Editing a minibinder against a Nocardia oxidoreductase

The starting design was an 83-residue minibinder with three helices and a short strand, set against an LLM class flavin-dependent oxidoreductase from Nocardia. Its first helix lay across a largely hydrophobic patch, its strand paired with a target strand, and its third helix rested against a tryptophan-bearing loop. The structures and binding outcomes described here are a prediction model's presumably sensible estimates, and none was measured.

Target sequence: MTDPRPIGLGWVHPEASAPDWDMAQVRRLASRLGYRLVWAPETSWIPLPDQVRESGAEAVIAPSTAHFDPLTLNAVMMVADVETVLPRLSFARWTTRSPSERNR

Starting design: MDKKLLEYALKRFEAFQELEKALLEAIKSGKLEEDDEVIFNDPNVTREDYAFLLKSEKALEAAVKANEISLEHNKYLKELAKQ

Predicted structure:
């Protein structure tokens, strides 16, 4: 039996002051939302948006938007949903078509 | 990067940071629960929907502004995708 849950990519900025707490909160949110959590390593050579594409993640889950720089957050939002822990924000991914569009 | 895309990315980020600040203040004052979800980039979410959830005037105005900026950004990207 395989895990049918969509992949959520966990992200905590490497300079976070309480990284263990942040990671625990991200894990809790991912579980509540029904994601299979995979971690984006802080030391990866691969940019975060590319990690989303490679992992097939449906969402990036982070403690807050402060864990991103502006260009990275913008690029992630083009390819995945973004979910934050506190405050609890849910940003639907960038899309060029409506959910009901048939010939995409 | 397209200069207009950069401007949208910066405006969106700033709007989200201002919104996060306002939401944290609302949580501290008891006007919002920590796990109350605020949804963005959904054209079906209205000002009335935000007002139902967000009892803080500051948080309401920040949410409406952030959603408007996000939807405007979407519109611009849709126009670029047609090219």
């Amino acid at each position: 039996m395989t895990d049918p849950r969509p992949i959520g990519l966990g992200w905590v900025h490497p300079e976070a002051s309480a990284p263990d707490w942040d990671m625990a909160q991200v894990r809790r949110l991912a579980s509540r939302l029904g994601y299979r959590l995979v971690w984006a390593p802080e030391t990866s050579w691969i940019p975060l948006p590319d990690q989303v594409r490679e992992s097939g993640a449906e969402a990036v889950i982070a403690p807050s938007t402060a864990h991103f720089d502006p260009l990275t957050l913008n690029a992630v939002m083009m390819v995945a949903d973004v979910e934050t822990v506190l405050p609890r924000l849910s940003f639907a991914r960038w899309t060029t078509r409506s959910p009901s569009e048939r010939n995409r | 990067m397209d200069k207009k895309l950069l401007e949208y990315a910066l405006k969106r980020f700033e709007a989200f940071q201002e919104l996060e600040k306002a939401l944290l203040e609302a949580i501290k004052s008891g006007k919002l629960e920590e796990d109350d979800e605020v949804i963005f980039n959904d054209p079906n979410v209205t000002r009335e929907d935000y007002a139902f959830l967000l009892k803080s005037e500051k948080a309401l105005e920040a949410a409406v502004k952030a959603n408007e900026i996000s939807l405007e950004h979407n519109k611009y990207l849709k126009e670029l995708a047609k090219q």

Each variant was made from the best design so far, called the reference, and compared with it.

The first variant changed binder His73 to Gln, and predicted binding was unchanged. Both side chains, on the third helix, leaned against target Trp94. Glutamine added a hydrogen bond to target Asn74, while binder Lys78 lost touch with target Thr96. The starting design remained the reference.

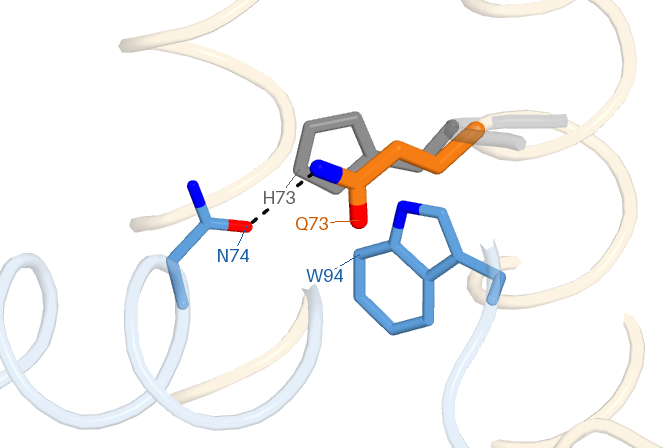
His73 to Gln beside target Asn74 and Trp94, with the old side chain gray, the new one orange and target residues blue. Only one of the repeated predictions is pictured each time, with dashes for its possible hydrogen bonds; the discussion ignores those that don't recur across predictions.

Leu24 to Tyr together with Asn74 to Gln was predicted to be harmless, but offered no gain. On the binder's first helix, tyrosine kept leucine's contact with target Leu86 and dropped the one with Pro87. On the third, glutamine met target Trp94 as asparagine had.

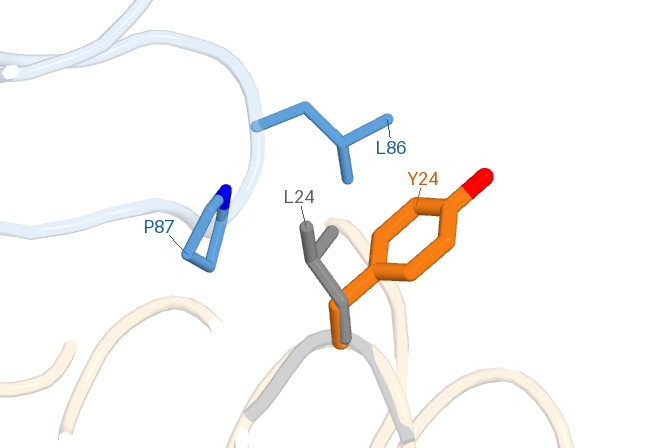
Leu24 to Tyr near target Leu86 and Pro87.

Combining Leu19 to Asp with Glu37 to Leu was predicted to diminish binding sharply, leaving no reliable bound arrangement. Binder Glu37, in a loop, had formed a salt bridge with target Arg88, which leucine cannot make. Leu19 had no steady target contact, but a charge there may have disturbed the first helix. Either edit could have been responsible.

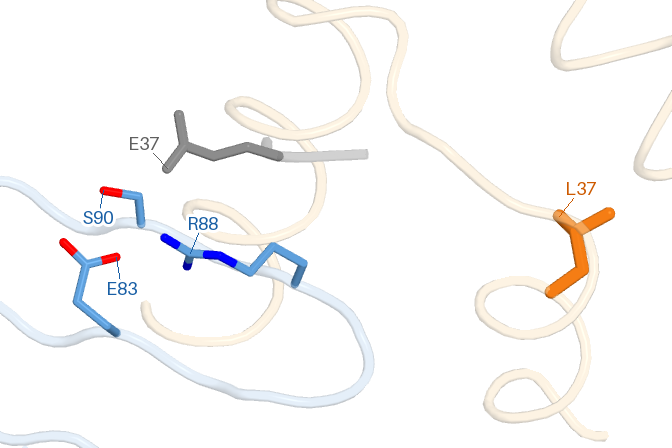
Glu37 to Leu, overlaid on the reference pose, with target Glu83, Arg88 and Ser90.

With Phe52 to His and Ser70 to Ala, predicted affinity held steady. Binder position 52, on the second helix, made no lasting target contact in either form, and position 70 only grazed target Trp94 before and after.

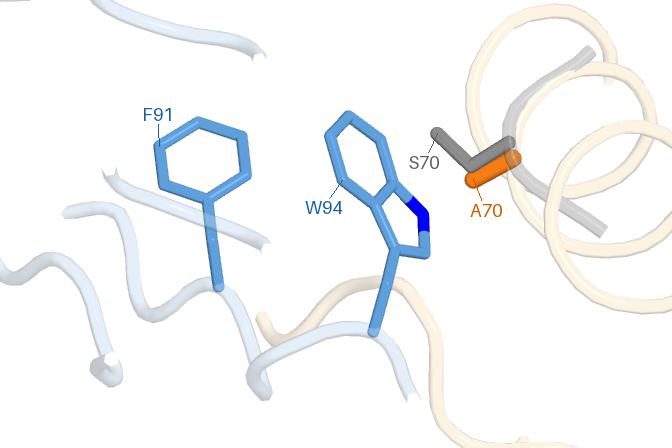
Ser70 to Ala near target Phe91 and Trp94.

Asp36 to Ile plus Phe40 to Asn was predicted to destabilize the complex severely, and the binder could not be placed with confidence. Its loop residue Asp36 had only brushed target Arg88. Phe40, on the strand, had packed against target Leu89 and Phe91 while making backbone hydrogen bonds with Ser90 and Ala92. A polar side chain plausibly suited that greasy spot poorly, though the edits were not separated.

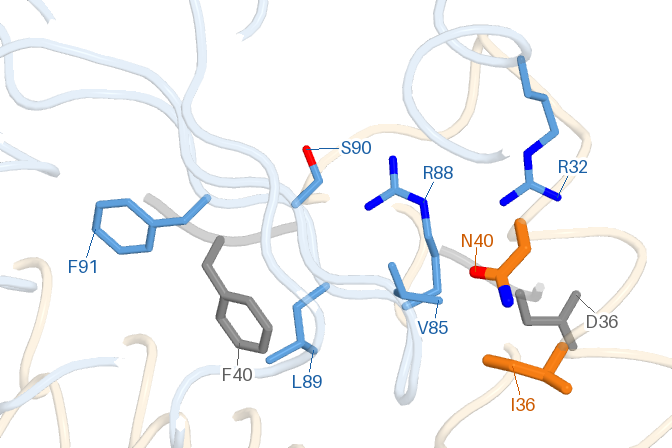
Phe40 to Asn and Asp36 to Ile, overlaid on the reference pose, with target residues including Arg88, Leu89 and Phe91.

Ala9 to Ile was predicted to boost binding greatly. Alanine, on the first helix, had reached only target Asn74, whereas isoleucine also reached Pro70 and Leu71, probably covering more hydrophobic surface. Elsewhere, binder His73 gained a hydrogen bond to target Asn74 and binder Leu77 met target Met78, while binder Arg12 and Lys78 let go of target Trp94 and Thr96. This variant became the reference.

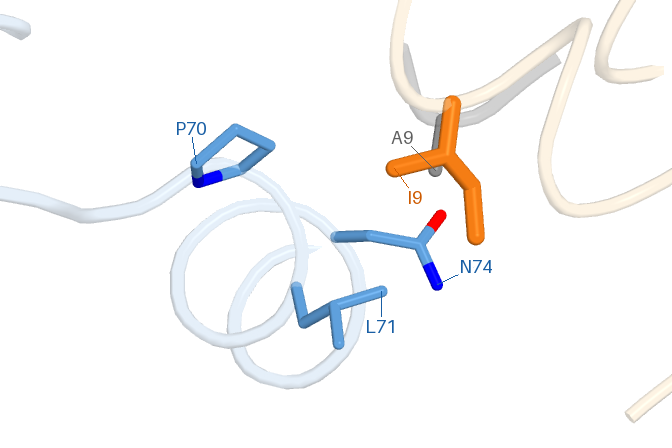
Ala9 to Ile with target Pro70, Leu71 and Asn74.

Changing Ala81 to Ile left predicted binding about where it was. The larger side chain, near the end of the third helix, turned a glancing contact with target Trp94 into a fuller one, but the edit was not kept.

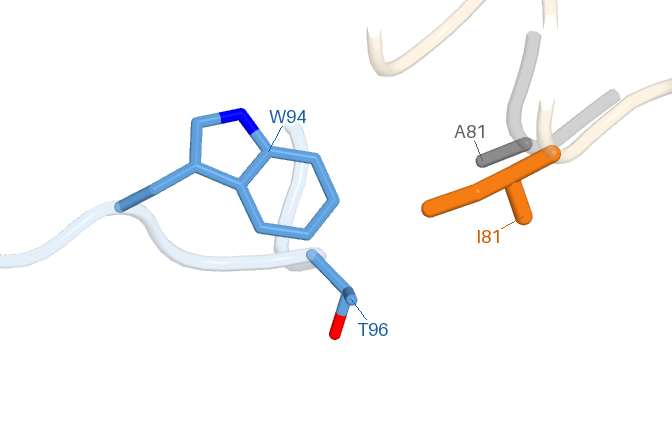
Ala81 to Ile near target Trp94 and Thr96.

After Phe13 to Val, predicted affinity fell steeply. The ring had extended from the first helix across target Phe68, Asp69, Pro70 and Leu73, and valine retained only Pro70. Binder Ile9, Arg12 and His73 each lost a contact too, suggesting that the ring helped seat the surrounding interface.

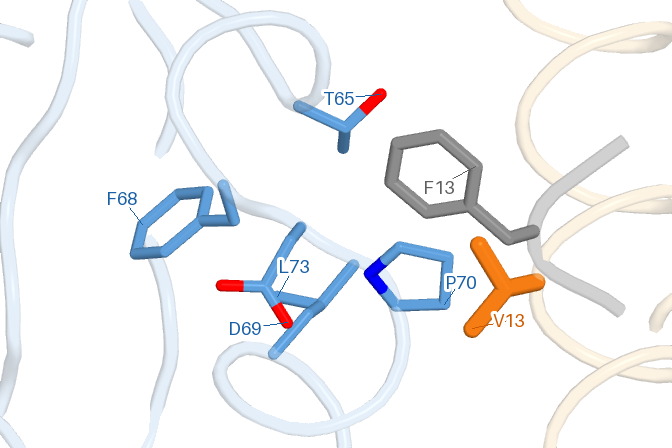
Phe13 to Val with target Thr65, Phe68, Asp69, Pro70 and Leu73.

Phe40 to Ile with Phe52 to Asn improved predicted binding. Isoleucine preserved the strand's backbone bonds and its contact with target Phe91 but gave up Leu89, which binder Leu19 now touched. Binder Arg12 regained target Trp94, and several contacts with target Met77 disappeared, while position 52 still had no steady partner. Isoleucine's branched shape generally suits strands, although either edit could have contributed. Both entered the new reference.

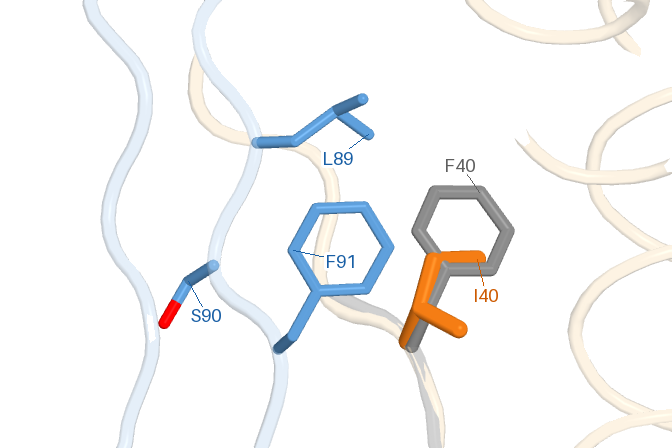
Phe40 to Ile beside target Leu89, Ser90 and Phe91.

Returning Ile9 to Ala was predicted to be harmless. Contacts with target Pro70 and Leu71 vanished, while binder Arg12, Phe16 and Asn41 regained target Met77. That shift may have compensated, so isoleucine's earlier advantage apparently depended on the rest of the design. The reference kept Ile9.

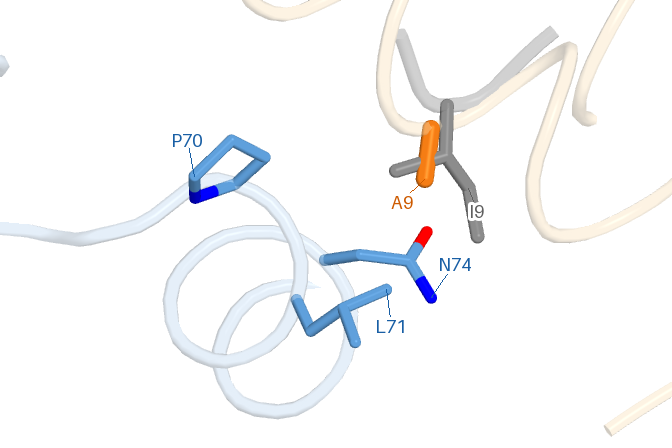
Ile9 to Ala with target Pro70, Leu71 and Asn74.

Glu37 to Gln made no real difference to predicted binding. Glutamine replaced the salt bridge to target Arg88 with a hydrogen bond, still touched Ser90, and removed a negative charge near target Glu83. Lost attraction and relieved repulsion may have balanced out.

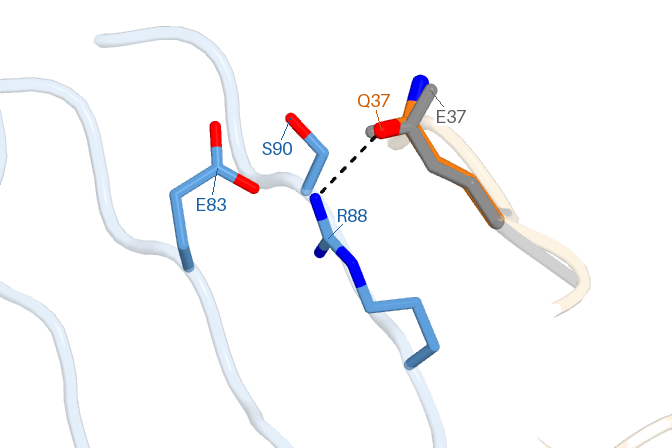
Glu37 to Gln among target Glu83, Arg88 and Ser90.

When binder Asn74 went to Asp, predicted affinity stayed level. Aspartate preserved the contact with target Trp94 and the hydrogen bonds to Thr95. It also packed against that threonine, which gained a hydrogen bond from binder Lys78, all without evident benefit.

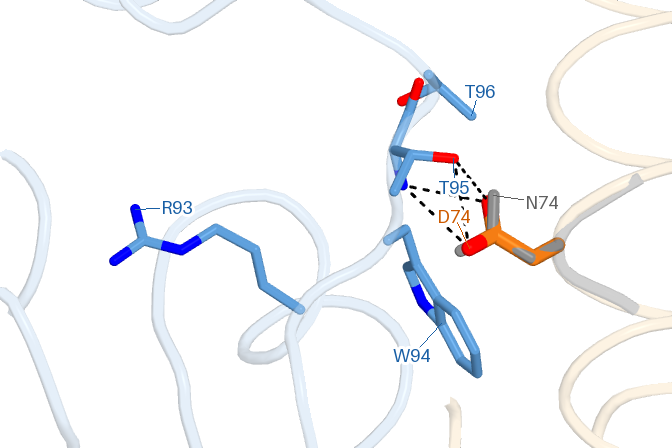
Binder Asn74 to Asp beside target Arg93, Trp94, Thr95 and Thr96.

Binder Asn74 to Lys was predicted to be neutral as well. Lysine stayed against target Trp94 but lost the hydrogen bonds to Thr95. The position thus seemed to accept either charge, and those bonds looked dispensable.

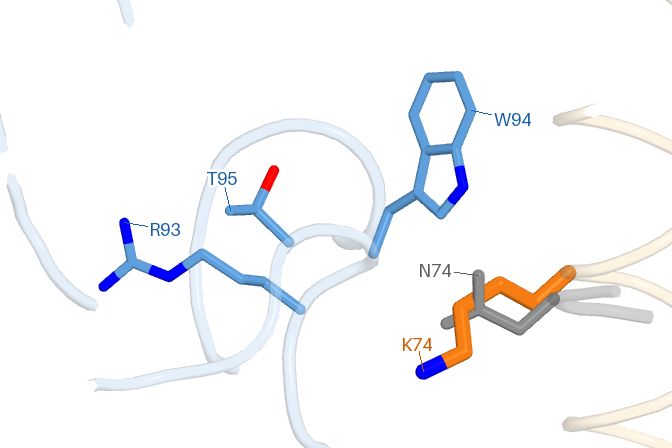
Binder Asn74 to Lys beside target Arg93, Trp94 and Thr95.

Pairing Ile40 to Phe with binder Asn74 to Leu reduced predicted binding. Phenylalanine kept the strand pairing and the contact with target Phe91, while leucine touched Trp94 without bonding to Thr95. Binder Leu19 also lost target Leu89, and binder Asn41 and His73 each lost a hydrogen bond. The result fit a preference for isoleucine at position 40 without isolating it.

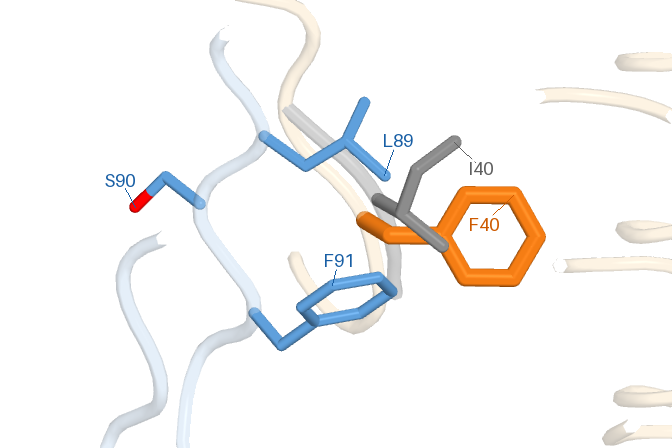
Ile40 to Phe with target Leu89, Ser90 and Phe91.

Arg12 to Thr was predicted to stabilize the complex. Arginine had stretched from the first helix to target Asn74 and Trp94, whereas threonine only skimmed Trp94. Binder Phe16, Ser70 and Leu77 gained contacts with target Met77, Trp94 and Met78, respectively, so the shorter side chain may have let its neighbors settle closer. This variant became the reference.

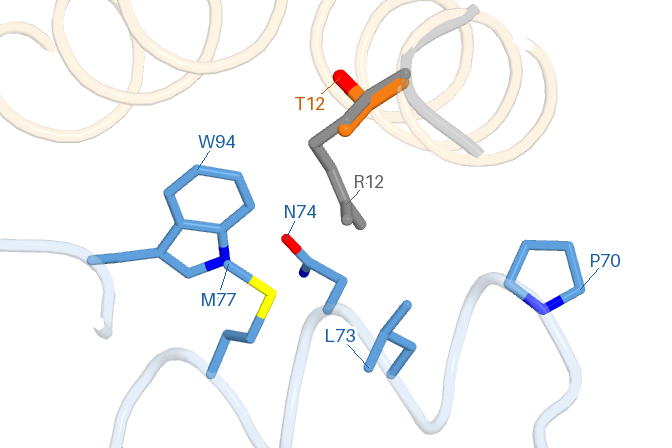
Arg12 to Thr with target residues including Asn74, Met77 and Trp94.

Ile40 to Lys was predicted to be very harmful, and no trustworthy pose emerged. Isoleucine had sat against target Phe91 within the paired strands, where burying a charge would probably be costly.

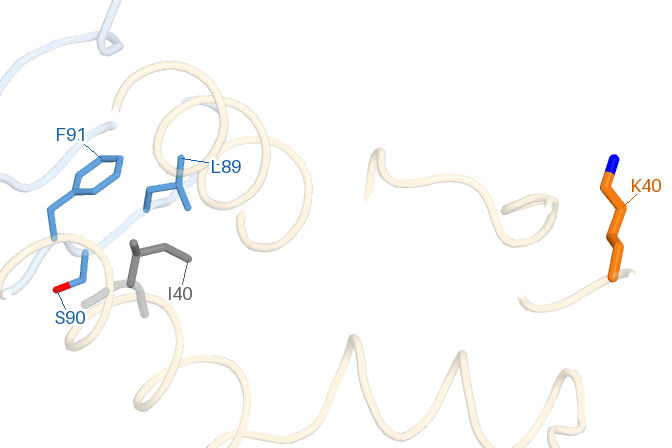
Ile40 to Lys, overlaid on the reference pose, with target Leu89, Ser90 and Phe91.

With Glu34 to Leu, predicted binding was essentially unchanged. Glutamate in this binder loop had rested on target Leu86, while leucine made only faint contact with Val85, Leu86 and Arg88. The edit was not carried forward.

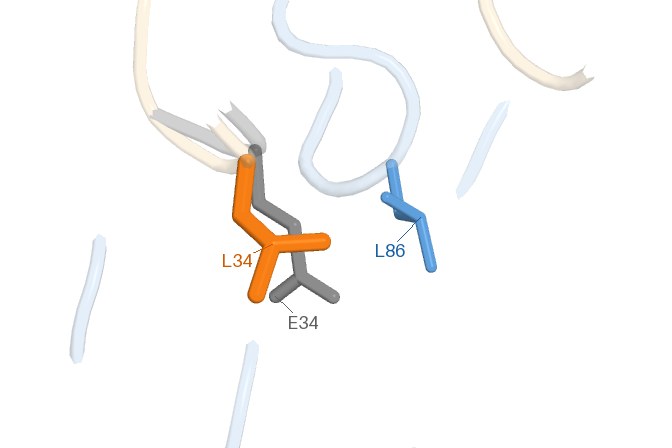
Glu34 to Leu near target Leu86.

The best design overall carried Ala9 to Ile, Arg12 to Thr, Phe40 to Ile and Phe52 to Asn. Its predicted binding was greatly improved over the start, and its interface was modelled with confidence.

Final design: MDKKLLEYILKTFEAFQELEKALLEAIKSGKLEEDDEVIINDPNVTREDYANLLKSEKALEAAVKANEISLEHNKYLKELAKQ

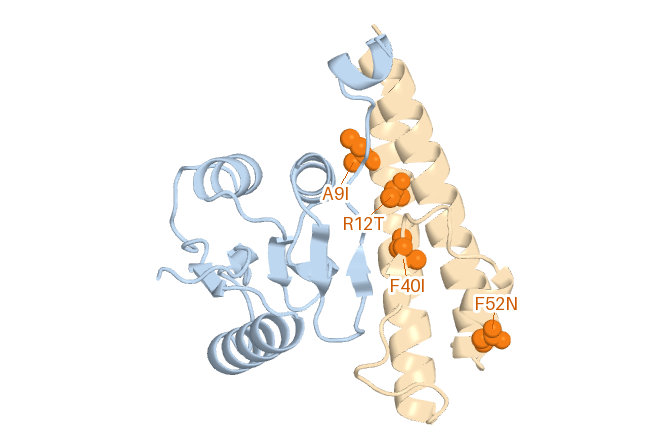
The final complex, with the target pale blue, the binder pale orange and side chains that differ from the start as orange spheres.

For this target, the predictions favor a hydrophobic first helix beside a paired strand. On the helix, they favor a large ring at binder position 13, spanning target Phe68, Asp69, Pro70 and Leu73. Isoleucine at 9 helped in one setting but was dispensable in another, and threonine was preferred to arginine at 12. Binder Phe16, Leu23 and Val38 added packing and Glu20 hydrogen-bonded to target Thr65, although none of these was varied.

On the strand, the predictions favor backbone pairing through binder positions 38 and 40, with a hydrophobic side chain such as isoleucine at 40 against target Phe91. The third helix covered target Trp94 and tolerated varied side chains, but extra contacts from edits there brought no predicted gain. The changes to avoid are shrinking Phe13 to valine and putting a charged, or probably any strongly polar, residue at 40. Aspartate at 19 combined with leucine at 37 is also strongly disfavored.